# Varying an antibody Fv against PH0637

The target was UPF0111 protein PH0637 from Pyrococcus horikoshii.

Target sequence: MIKMQVWKKLFAKSPFKPLIRHAEVVVQTVETLEKALDSWARGDYENMKEYAKKVDDLEDIADKIKSELRDSITSKLLMPVQRTDILEYLHMQDKIADAAEDTAKWLLIKRNLDSIPNDIKDIILKMGKESIKAAKLVYEAIKQLDNVLESGFAEKEIKKEYKIIKQIEEVESKIDGLDSKLMEIVFTSELDWKDGLYILNIARTLSNISDKAKDTAERIRVLMNK

Starting Fv: VH: QVQLVQSGAEVKKPGASVKVSCETSGYTFTDYGISWVRQAPGHGLEWMGWISASNKQYNYAQKLQGRVTMTTDTSTSTAYMELRSLRSDDTAVYYCARTSYKIRDRVRFDYWGQGTLVTVSS VL: DIQMTQSPSSVSASVGDRVTITCRASGQISDKLAWFQHKPGKAPKLLIYKASTLESGVPSRFSGSGSGTDFTLTISSLQPEDFATYYCQQYNHYPHTFGQGTRLEIK

In silico complex, binder last:
Amino acid sequence: MIKMQVWKKLFAKSPFKPLIRHAEVVVQTVETLEKALDSWARGDYENMKEYAKKVDDLEDIADKIKSELRDSITSKLLMPVQRTDILEYLHMQDKIADAAEDTAKWLLIKRNLDSIPNDIKDIILKMGKESIKAAKLVYEAIKQLDNVLESGFAEKEIKKEYKIIKQIEEVESKIDGLDSKLMEIVFTSELDWKDGLYILNIARTLSNISDKAKDTAERIRVLMNK
Amino acid sequence: QVQLVQSGAEVKKPGASVKVSCETSGYTFTDYGISWVRQAPGHGLEWMGWISASNKQYNYAQKLQGRVTMTTDTSTSTAYMELRSLRSDDTAVYYCARTSYKIRDRVRFDYWGQGTLVTVSS
Amino acid sequence: DIQMTQSPSSVSASVGDRVTITCRASGQISDKLAWFQHKPGKAPKLLIYKASTLESGVPSRFSGSGSGTDFTLTISSLQPEDFATYYCQQYNHYPHTFGQGTRLEIK
């Protein structure tokens, strides 16, 4: 099929180029989630709903690309990295888009946010911004992995890769701090228990974006070891 | 230059309505909200509510629910506050203020109208 | 509703004095607090937002501190033009309530 030929051509150039193409859609997904979060925080339900629908559509596209890539990797395709390592990376990277869709689904549940205090909304926006930053760093990391391969594993390029991976870990750690602060505010506030559950579930899905970004970064370490 | 220019003073009888206008200039009207604040003689400032210029979302103070309506007209960059069923304790200076949509800046009333005196007397 | 209680209700001070006004919220508001200066016949003027961030064009003698429920406005060296009523306002919960005001009088 024509789509299978496109993926086979990309694999012929580099085992990482198809992963970069998937990551592009993952970035589009999380960037669209950022717009949904901004609209949500302003109380703009209709614009938030439009962006949440687009997040769902982009996640479907990412999942379809994952399936096509999986079907394109056969025992006859010779690569400088193990097939299972490519597939494990792809699985983790796709979970970033899954987590973004989960966040979008939770945003849709509550139409009126007047009962949610502004300090809680502010922390959710900060967590969202950092989670999206982590996902974008994954995209930079897989692109840099292709540079590492092209350089013949030059130490300079490997050091750049580890710097990006460290940045992802730092962002994940920052999100853990924000989550702890949010939990304290939710449990010490005069907040209805349903609103508390709503907020904590949004926070959990945002934390999962960065957790999957960190997991994906660990898979880059595996891919770098050949 | 950002400006908010309010309509002139009004004298009303109890039971009437008043509609105060707030014409804005010097910025993109739909980038901000408009808050309404009043001060009765001898009293402090009282938050009445706000309205978004972009999507018409609003929130009113509970004590004013059912009597107040805040609206915007994007074509004239003007906000309106209508207060119905006026009582003598509604006598106050009414202010509009530009309000940021950004969550950390929501109460940043950086530019204010000059105030509109509404007197309710029999 | 979150109640905002200011203290003192009035204060008399001389030019050059350090003046401190406090504001207490009836519930947690984090840093979502603003301070306003209001002079008779004029619109209120924003001094401070986010508890401690000075609005552009406001003299550096004004400062704010606090988080949670207890907040302070400080004027480090009082000037003649600082005669006014000062209000705090919380913007964490609807409605965005004001404190009752603190009248600052120059001796």
């Amino acid at each position: 099929m024509i789509k299978m030929q496109v993926w086979k051509k990309l694999f012929a150039k580099s085992p990482f180029k198809p992963l970069i193409r998937h990551a592009e859609v993952v970035v589009q997904t999380v960037e669209t989630l950022e717009k949904a979060l901004d609209s949500w925080a302003r109380g703009d339900y209709e614009n938030m709903k439009e962006y949440a629908k687009k997040v769902d559509d982009l996640e479907d596209i990412a999942d379809k690309i994952k399936s096509e890539l999986r079907d394109s990797i056969t025992s006859k395709l010779l690569m400088p990295v193990q097939r299972t390592d490519i597939l494990e990376y792809l699985h983790m990277q796709d979970k970033i888009a899954d987590a973004a869709e989960d966040t979008a689904k939770w945003l849709l549940i509550k139409r009126n946010l007047d009962s949610i205090p502004n300090d809680i909304k502010d922390i959710i926006l900060k967590m969202g911004k950092e989670s999206i930053k982590a996902a974008k760093l994954v995209y930079e990391a897989i692109k840099q992995l292709d540079n590492v391969l092209e350089s013949g594993f030059a130490e300079k390029e490997i050091k750049k890769e580890y710097k990006i991976i460290k940045q992802i870990e730092e962002v994940e750690s920052k999100i853990d701090g924000l989550d702890s602060k949010l939990m304290e505010i939710v449990f010490t506030s005069e907040l209805d228990w349903k609103d508390g559950l709503y907020i904590l579930n949004i926070a959990r899905t945002l934390s999962n974006i960065s957790d999957k970004a960190k997991d994906t970064a660990e898979r880059i370490r595996v891919l770098m070891n050949k | 230059q950002v400006q908010l220019v309010q309509s002139g003073a009004e004298v009303k009888k109890p039971g009437a309505s008043v509609k105060v206008s707030c014409e804005t200039s010097g910025y993109t009207f739909t980038d901000y909200g408009i808050s309404w604040v009043r001060q009765a003689p001898g009293h402090g400032l009282e938050w009445m509510g706000w309205i978004s210029a972009s999507n018409k979302q609003y929130n009113y103070a509970q004590k004013l629910q059912g009597r107040v309506t805040m609206t915007t007209d994007t074509s004239t960059s003007t906000a309106y506050m209508e207060l119905r069923s006026l009582r003598s304790d509604d006598t106050a200076v009414y202010y509009c203020a530009r309000t940021s949509y950004k969550i950390r800046d929501r109460v940043r009333f950086d530019y204010w109208g000059q105030g509109t005196l509404v007197t309710v007397s029999s | 509703d979150i109640q905002m209680t200011q203290s003192p209700s009035s204060v008399s001070a001389s030019v050059g004095d350090r003046v401190t006004i406090t504001c207490r919220a009836s519930g947690q508001i984090s840093d979502k607090l603003a301070w306003f200066q209001h002079k008779p016949g004029k619109a209120p003027k924003l001094l401070i937002y986010k508890a401690s961030t000075l609005e552009s064009g406001v003299p550096s003698r004004f400062s704010g501190s606090g988080s949670g429920t207890d907040f302070t406005l400080t004027i480090s060296s009082l000037q003649p033009e600082d005669f006014a009523t000062y209000y705090c306002q919380q913007y964490n919960h609807y409605p965005h309530t004001f404190g009752q005001g603190t009248r600052l009088e120059i001796k």

All structures and binding effects were computed rather than measured.

## Trial 1

H:Tyr101, which rested against target Arg42 from CDR-H3, was changed to Glu. (H: and L: mark the binder's heavy and light chains, target residues have no prefix, and each chain is numbered sequentially.) Relative to the parent, meaning the best design so far, this variant was predicted to bind worse and was dropped. It could not be placed reliably on the target. Glutamate might seem a natural partner for arginine, but the ring's broad surface probably mattered more.

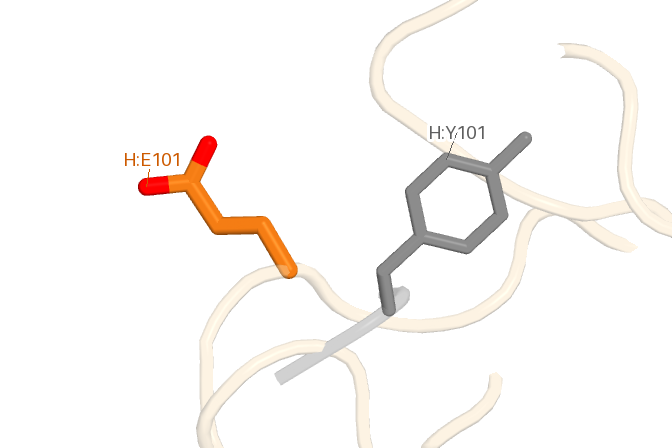
H:Tyr101 to Glu, with the old binder overlaid on the new pose; close-ups show old side chains in gray, new ones in orange and any target residues in blue. Dashes in these pictures mark polar contacts in a single prediction; some don't hold up in repeat predictions, and the text doesn't count them.

## Trial 2

L:Gln28 to Asp altered a CDR-L1 residue with no lasting target contact. The variant performed far worse than the parent in the prediction and was discarded. No trustworthy pose emerged, so contacts could not explain the loss, though repulsion from target Asp119 was one possibility.

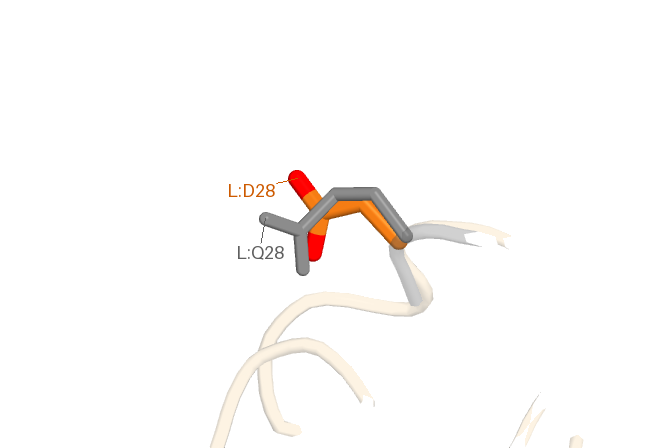
L:Gln28 to Asp, with the old binder overlaid on the new pose.

## Trial 3

H:Tyr58 to His replaced a CDR-H2 residue that only grazed target Asp114. Here predicted binding held about steady, and the parent stayed. Histidine remained just as peripheral, which probably explained the tolerance. New H:Arg106 contacts, including a salt bridge to Asp122, brought no evident benefit.

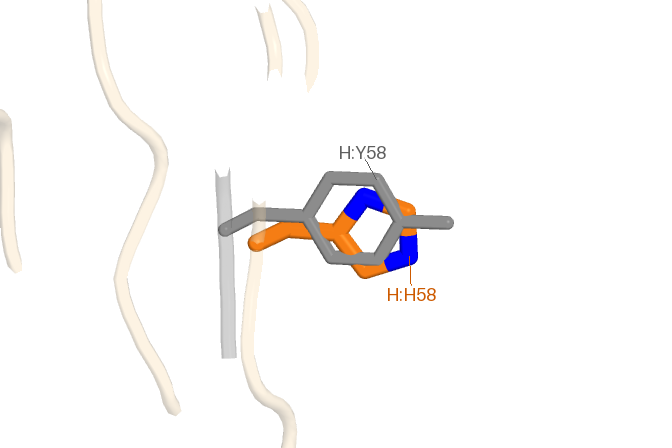
Close-up of H:Tyr58 to His.

## Trial 4

L:His96 to Tyr lengthened a CDR-L3 side chain that scarcely reached target Asn118. The binder with this change was predicted to outbind the parent and took its place. Tyrosine made a hydrogen bond to Asn118, suggesting that its extra reach turned a marginal contact into a useful one.

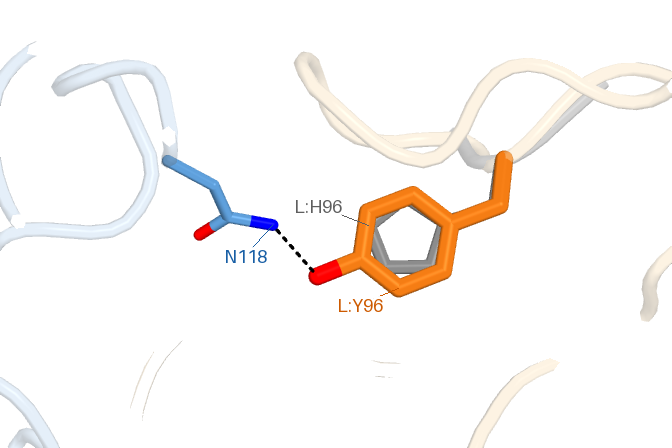
L:His96 to Tyr, with target Asn118.

## Trial 5

L:His93 to Val and L:Tyr94 to His changed CDR-L3 residues lying against target Pro117 and Asp114, respectively. Compared with the parent, the variant showed a loss of predicted affinity and was set aside. Both positions kept their partners, but the hydrogen bonds from H:Asn59 to Asp114 and L:Ser30 to Asp119 disappeared. Those losses may have outweighed new CDR-H2 contacts with Gly43, Arg111 and Asn112, though neither change could be blamed alone.

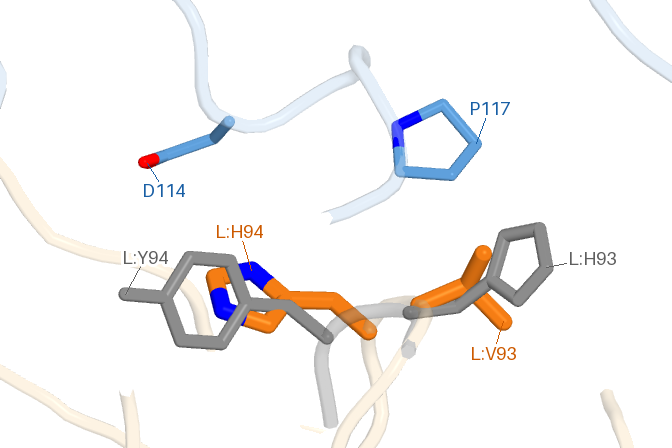
L:His93 to Val and L:Tyr94 to His, with target Asp114 and Pro117.

## Trial 6

L:Lys32 to Ser came with L:His93 to Phe. The CDR-L1 lysine had touched target Asp119 and formed a salt bridge with Asp122, while the histidine met Pro117. Relative to the parent, the variant was expected to bind about the same and was not kept. Serine hardly reached Asp119, phenylalanine still covered Pro117, and CDR-H3 gained packing against Ala41, Arg42 and Lys121. Either the salt bridge was worth little or the other contacts compensated.

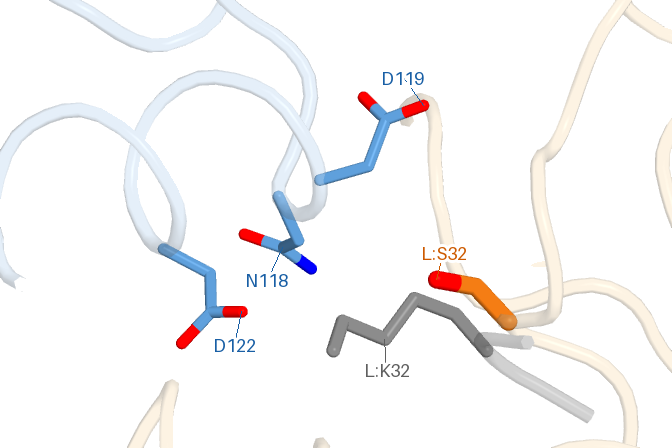
L:Lys32 to Ser, with target Asn118, Asp119 and Asp122.

## Trial 7

H:Gln57 to Lys, in CDR-H2, was paired with L:His93 to Tyr. The old residues had leaned on target Gly43 and Pro117, respectively. Against the target, the modelled variant performed slightly better and became the parent. Lysine formed a salt bridge with Asp114, tyrosine kept a ring against Pro117, and L:Lys32 added packing with Asp122. Both charge pairing and aromatic contact with proline could have contributed.

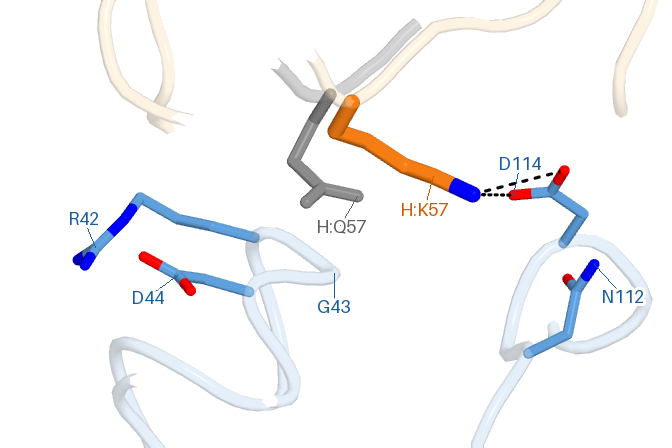
H:Gln57 to Lys, with target residues including Gly43, Asp44 and Asp114.

## Trial 8

L:Ser30 to Ala accompanied L:Tyr91 to Ser. The CDR-L1 serine had touched and hydrogen-bonded to target Asp119, while the CDR-L3 tyrosine bonded to Asn118 through its backbone. Here computed binding stayed roughly level, and the parent was retained. Alanine kept the packing without the bond, and L:Ser91 preserved the backbone bond, which needed no ring. New H:Arg106 contacts with Asn118 and Asp122 may have offset any cost.

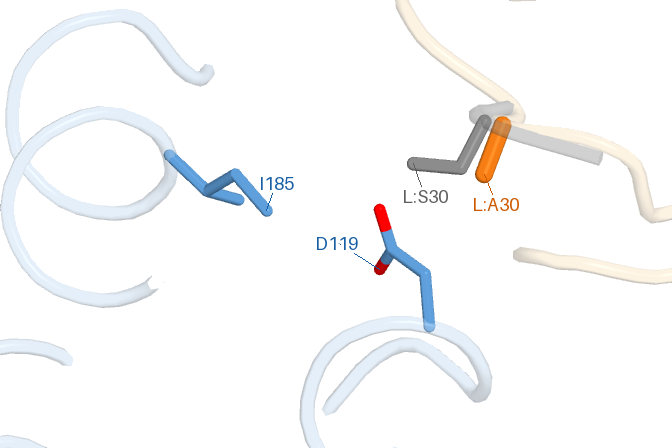
L:Ser30 to Ala, with target Asp119 and Ile185.

## Trial 9

H:Ile103 to Ala, in CDR-H3, was combined with L:Asn92 to Phe, in CDR-L3. In the parent, the isoleucine just brushed target Leu125, whereas the asparagine hydrogen-bonded to the backbones of Asn118 and Asp119 and to the Asp119 side chain. This binder was predicted to underperform the parent by a wide margin and was rejected. Its placement was uncertain. Phenylalanine's side chain could not replace the amide's hydrogen bonds, a plausible cause, although trimming H:Ile103 might also have hurt.

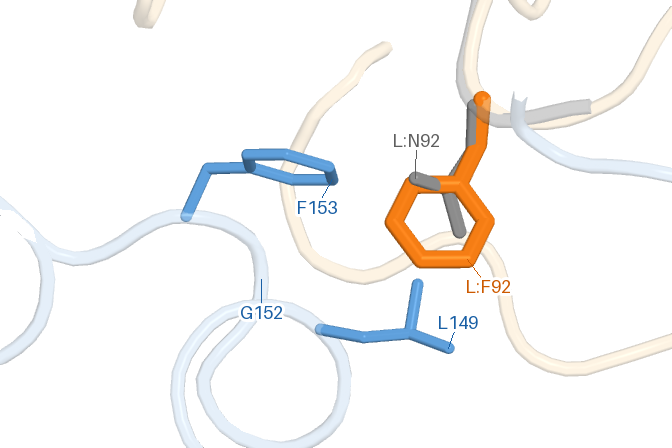
L:Asn92 to Phe, with the old binder overlaid on the new pose and target Leu149, Gly152 and Phe153 drawn.

## Trial 10

H:Ile103 to Ser and L:Tyr96 to Asn replaced the residues that skimmed target Leu125 and hydrogen-bonded to Asn118, respectively. In comparison to the parent, the variant showed a large loss of computed affinity and went no further. Neither new residue held a stable contact, the binder shifted, and the salt bridge from H:Lys57 to Asp114 broke. Asparagine was probably too short to stand in for tyrosine, while serine offered little nonpolar surface, so either could have contributed.

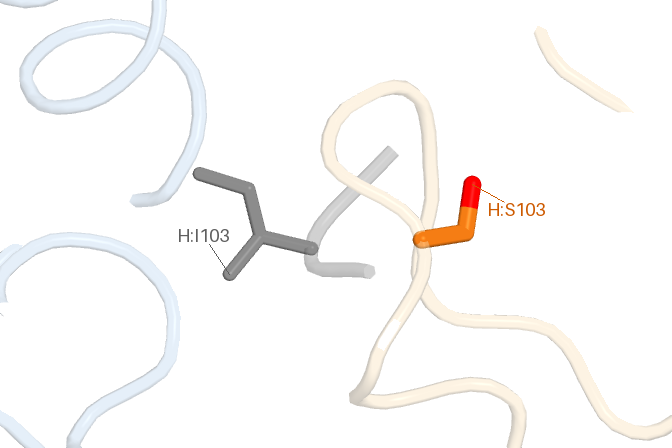
H:Ile103 to Ser, with the old binder overlaid on the new pose.

## Trial 11

H:Ile103 to Pro was joined by L:Lys32 to Tyr. The isoleucine had only faint contact with target Leu125, and the lysine lay against Asn118 and Asp122, forming a salt bridge with the latter. Relative to the parent, this variant was predicted to bind better, and both changes were carried forward. Proline nestled against the helical residues Asn118, Lys121, Asp122 and Leu125. Tyrosine covered Asn118 and Asp119 and hydrogen-bonded to Asp122. The closer fit, perhaps aided by proline stiffening the loop, apparently outweighed H:Arg104 approaching the like-charged Lys126. Neither change was tested alone.

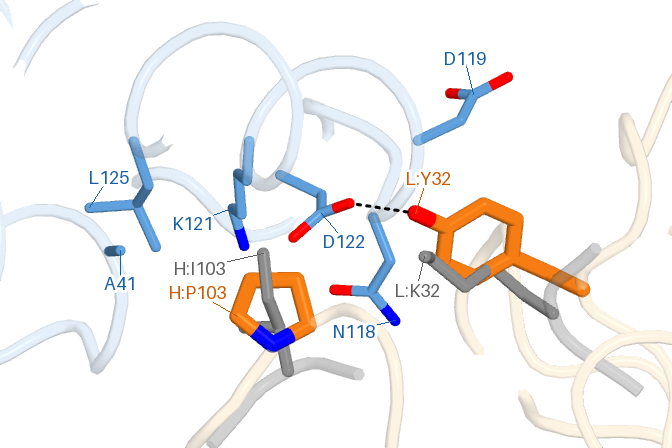
H:Ile103 to Pro and L:Lys32 to Tyr, with target residues including Asn118, Asp119, Asp122 and Leu125.

## Trial 12

H:Ser54 to Gln, in CDR-H2, came with H:Arg106 to Thr, in CDR-H3. The serine had lightly touched target Arg42, and the arginine had grazed Ala41 and Asn118. The modelled variant performed on par with the parent and was not adopted. Glutamine stayed at the fringe, and threonine hydrogen-bonded to Asn118. That gain may have been cancelled by H:Lys57 losing its salt bridge to Asp114.

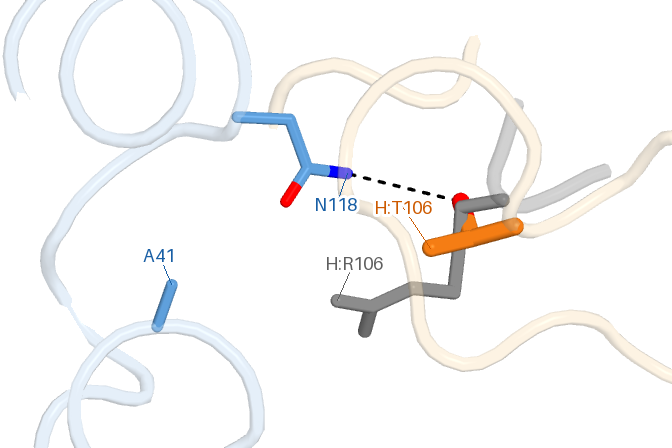
H:Arg106 to Thr, with target Ala41 and Asn118.

## Trial 13

H:Arg106 to Met was tried with L:Tyr32 to His. The arginine had scarcely met target Ala41 and Asn118, while the tyrosine covered Asn118 and Asp119 and bonded to Asp122. Here predicted binding was essentially unchanged, so the parent remained. Methionine only brushed Asn118, and histidine kept the ring's packing but lost the hydrogen bond, suggesting that this bond was dispensable.

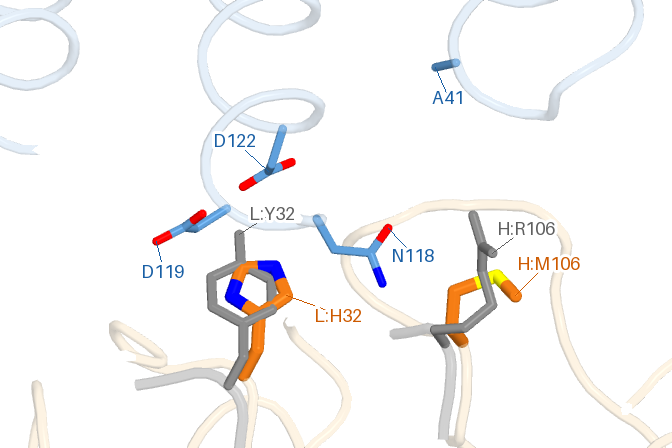
L:Tyr32 to His and H:Arg106 to Met, with target Ala41, Asn118, Asp119 and Asp122.

## Trial 14

H:Arg106 to Trp replaced the same loosely engaged arginine, and L:Gly27 to Gln altered a CDR-L1 position with no consistent target contact. This binder was predicted to outbind the parent slightly and succeeded it. Tryptophan spread across Ala41, Arg42, Asn118 and Asp122, hydrogen-bonding to Asp122, while glutamine reached Glu190. The H:Arg104 backbone also bonded to Asp122. Either change could have helped, and the gain was perhaps limited because H:Pro103 lost its packing against Asn118 and Lys121.

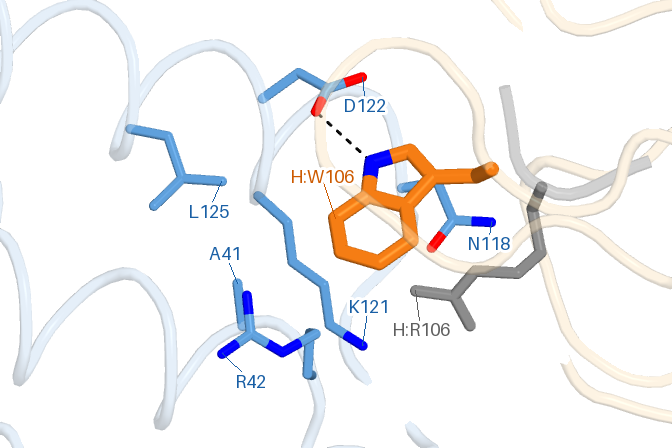
H:Arg106 to Trp, with target residues including Ala41, Arg42, Asn118 and Asp122.

## Trial 15

H:Asn59 to Lys changed a CDR-H2 residue that hydrogen-bonded to target Asp114. Compared with the parent, the variant showed a loss of predicted affinity and was dropped. Lysine formed a salt bridge with Asp114, and H:Lys57 gained one with Asp44, but L:Tyr96 lost its bond to Asn118. The longer side chain may have disturbed an arrangement worth more than the added charge pairs.

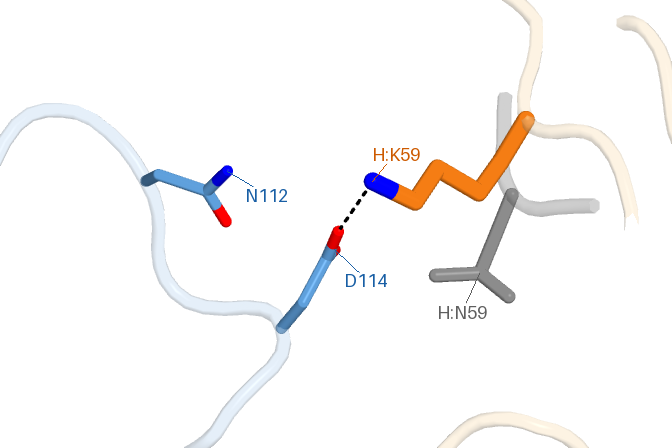
H:Asn59 to Lys, with target Asn112 and Asp114.

## What the target wants from a binder

The best design came from trial 14 and carried H:Lys57, H:Pro103, H:Trp106, L:Gln27, L:Tyr32, L:Tyr93 and L:Tyr96. It was predicted to bind far better than the start, with a confidently modelled interface.

Final Fv: VH: QVQLVQSGAEVKKPGASVKVSCETSGYTFTDYGISWVRQAPGHGLEWMGWISASNKKYNYAQKLQGRVTMTTDTSTSTAYMELRSLRSDDTAVYYCARTSYKPRDWVRFDYWGQGTLVTVSS VL: DIQMTQSPSSVSASVGDRVTITCRASQQISDYLAWFQHKPGKAPKLLIYKASTLESGVPSRFSGSGSGTDFTLTISSLQPEDFATYYCQQYNYYPYTFGQGTRLEIK

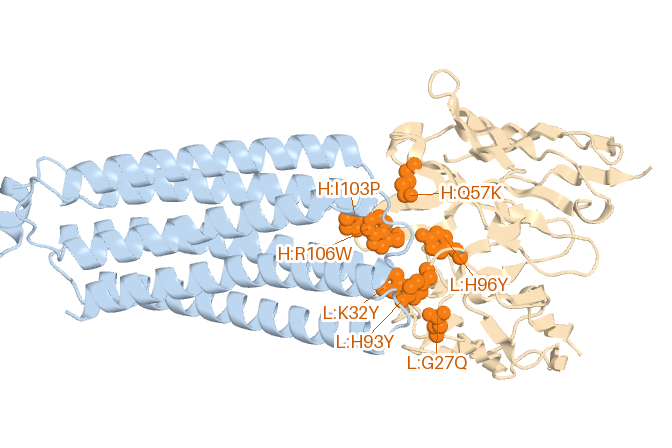
The final complex, with the target in pale blue, the binder in pale orange and side chains differing from the start as orange spheres.

The predictions favored a close fit along the target's loop and helix from Asp114 to Leu125, centered on Asn118 and Asp119. The clearest preference was for the long hydrogen-bonding side chain of L:Tyr96. Single changes also supported a ring at H:101 against Arg42 and a short amide at H:59 beside Asp114.

Paired changes pointed, less firmly, to an amide at L:92, proline at H:103, lysine at H:57, and aromatic rings at L:32, L:93, L:94 and H:106. Positions H:54, H:58, L:30 and L:91 tolerated the replacements tried.

The predictions disfavored acidic residues at H:101 and L:28, as well as combinations that put alanine or serine at H:103 while removing the hydrogen-bonding side chain of L:Asn92 or L:Tyr96. Although the site was rich in aspartates, extra salt bridges did not reliably improve predicted binding.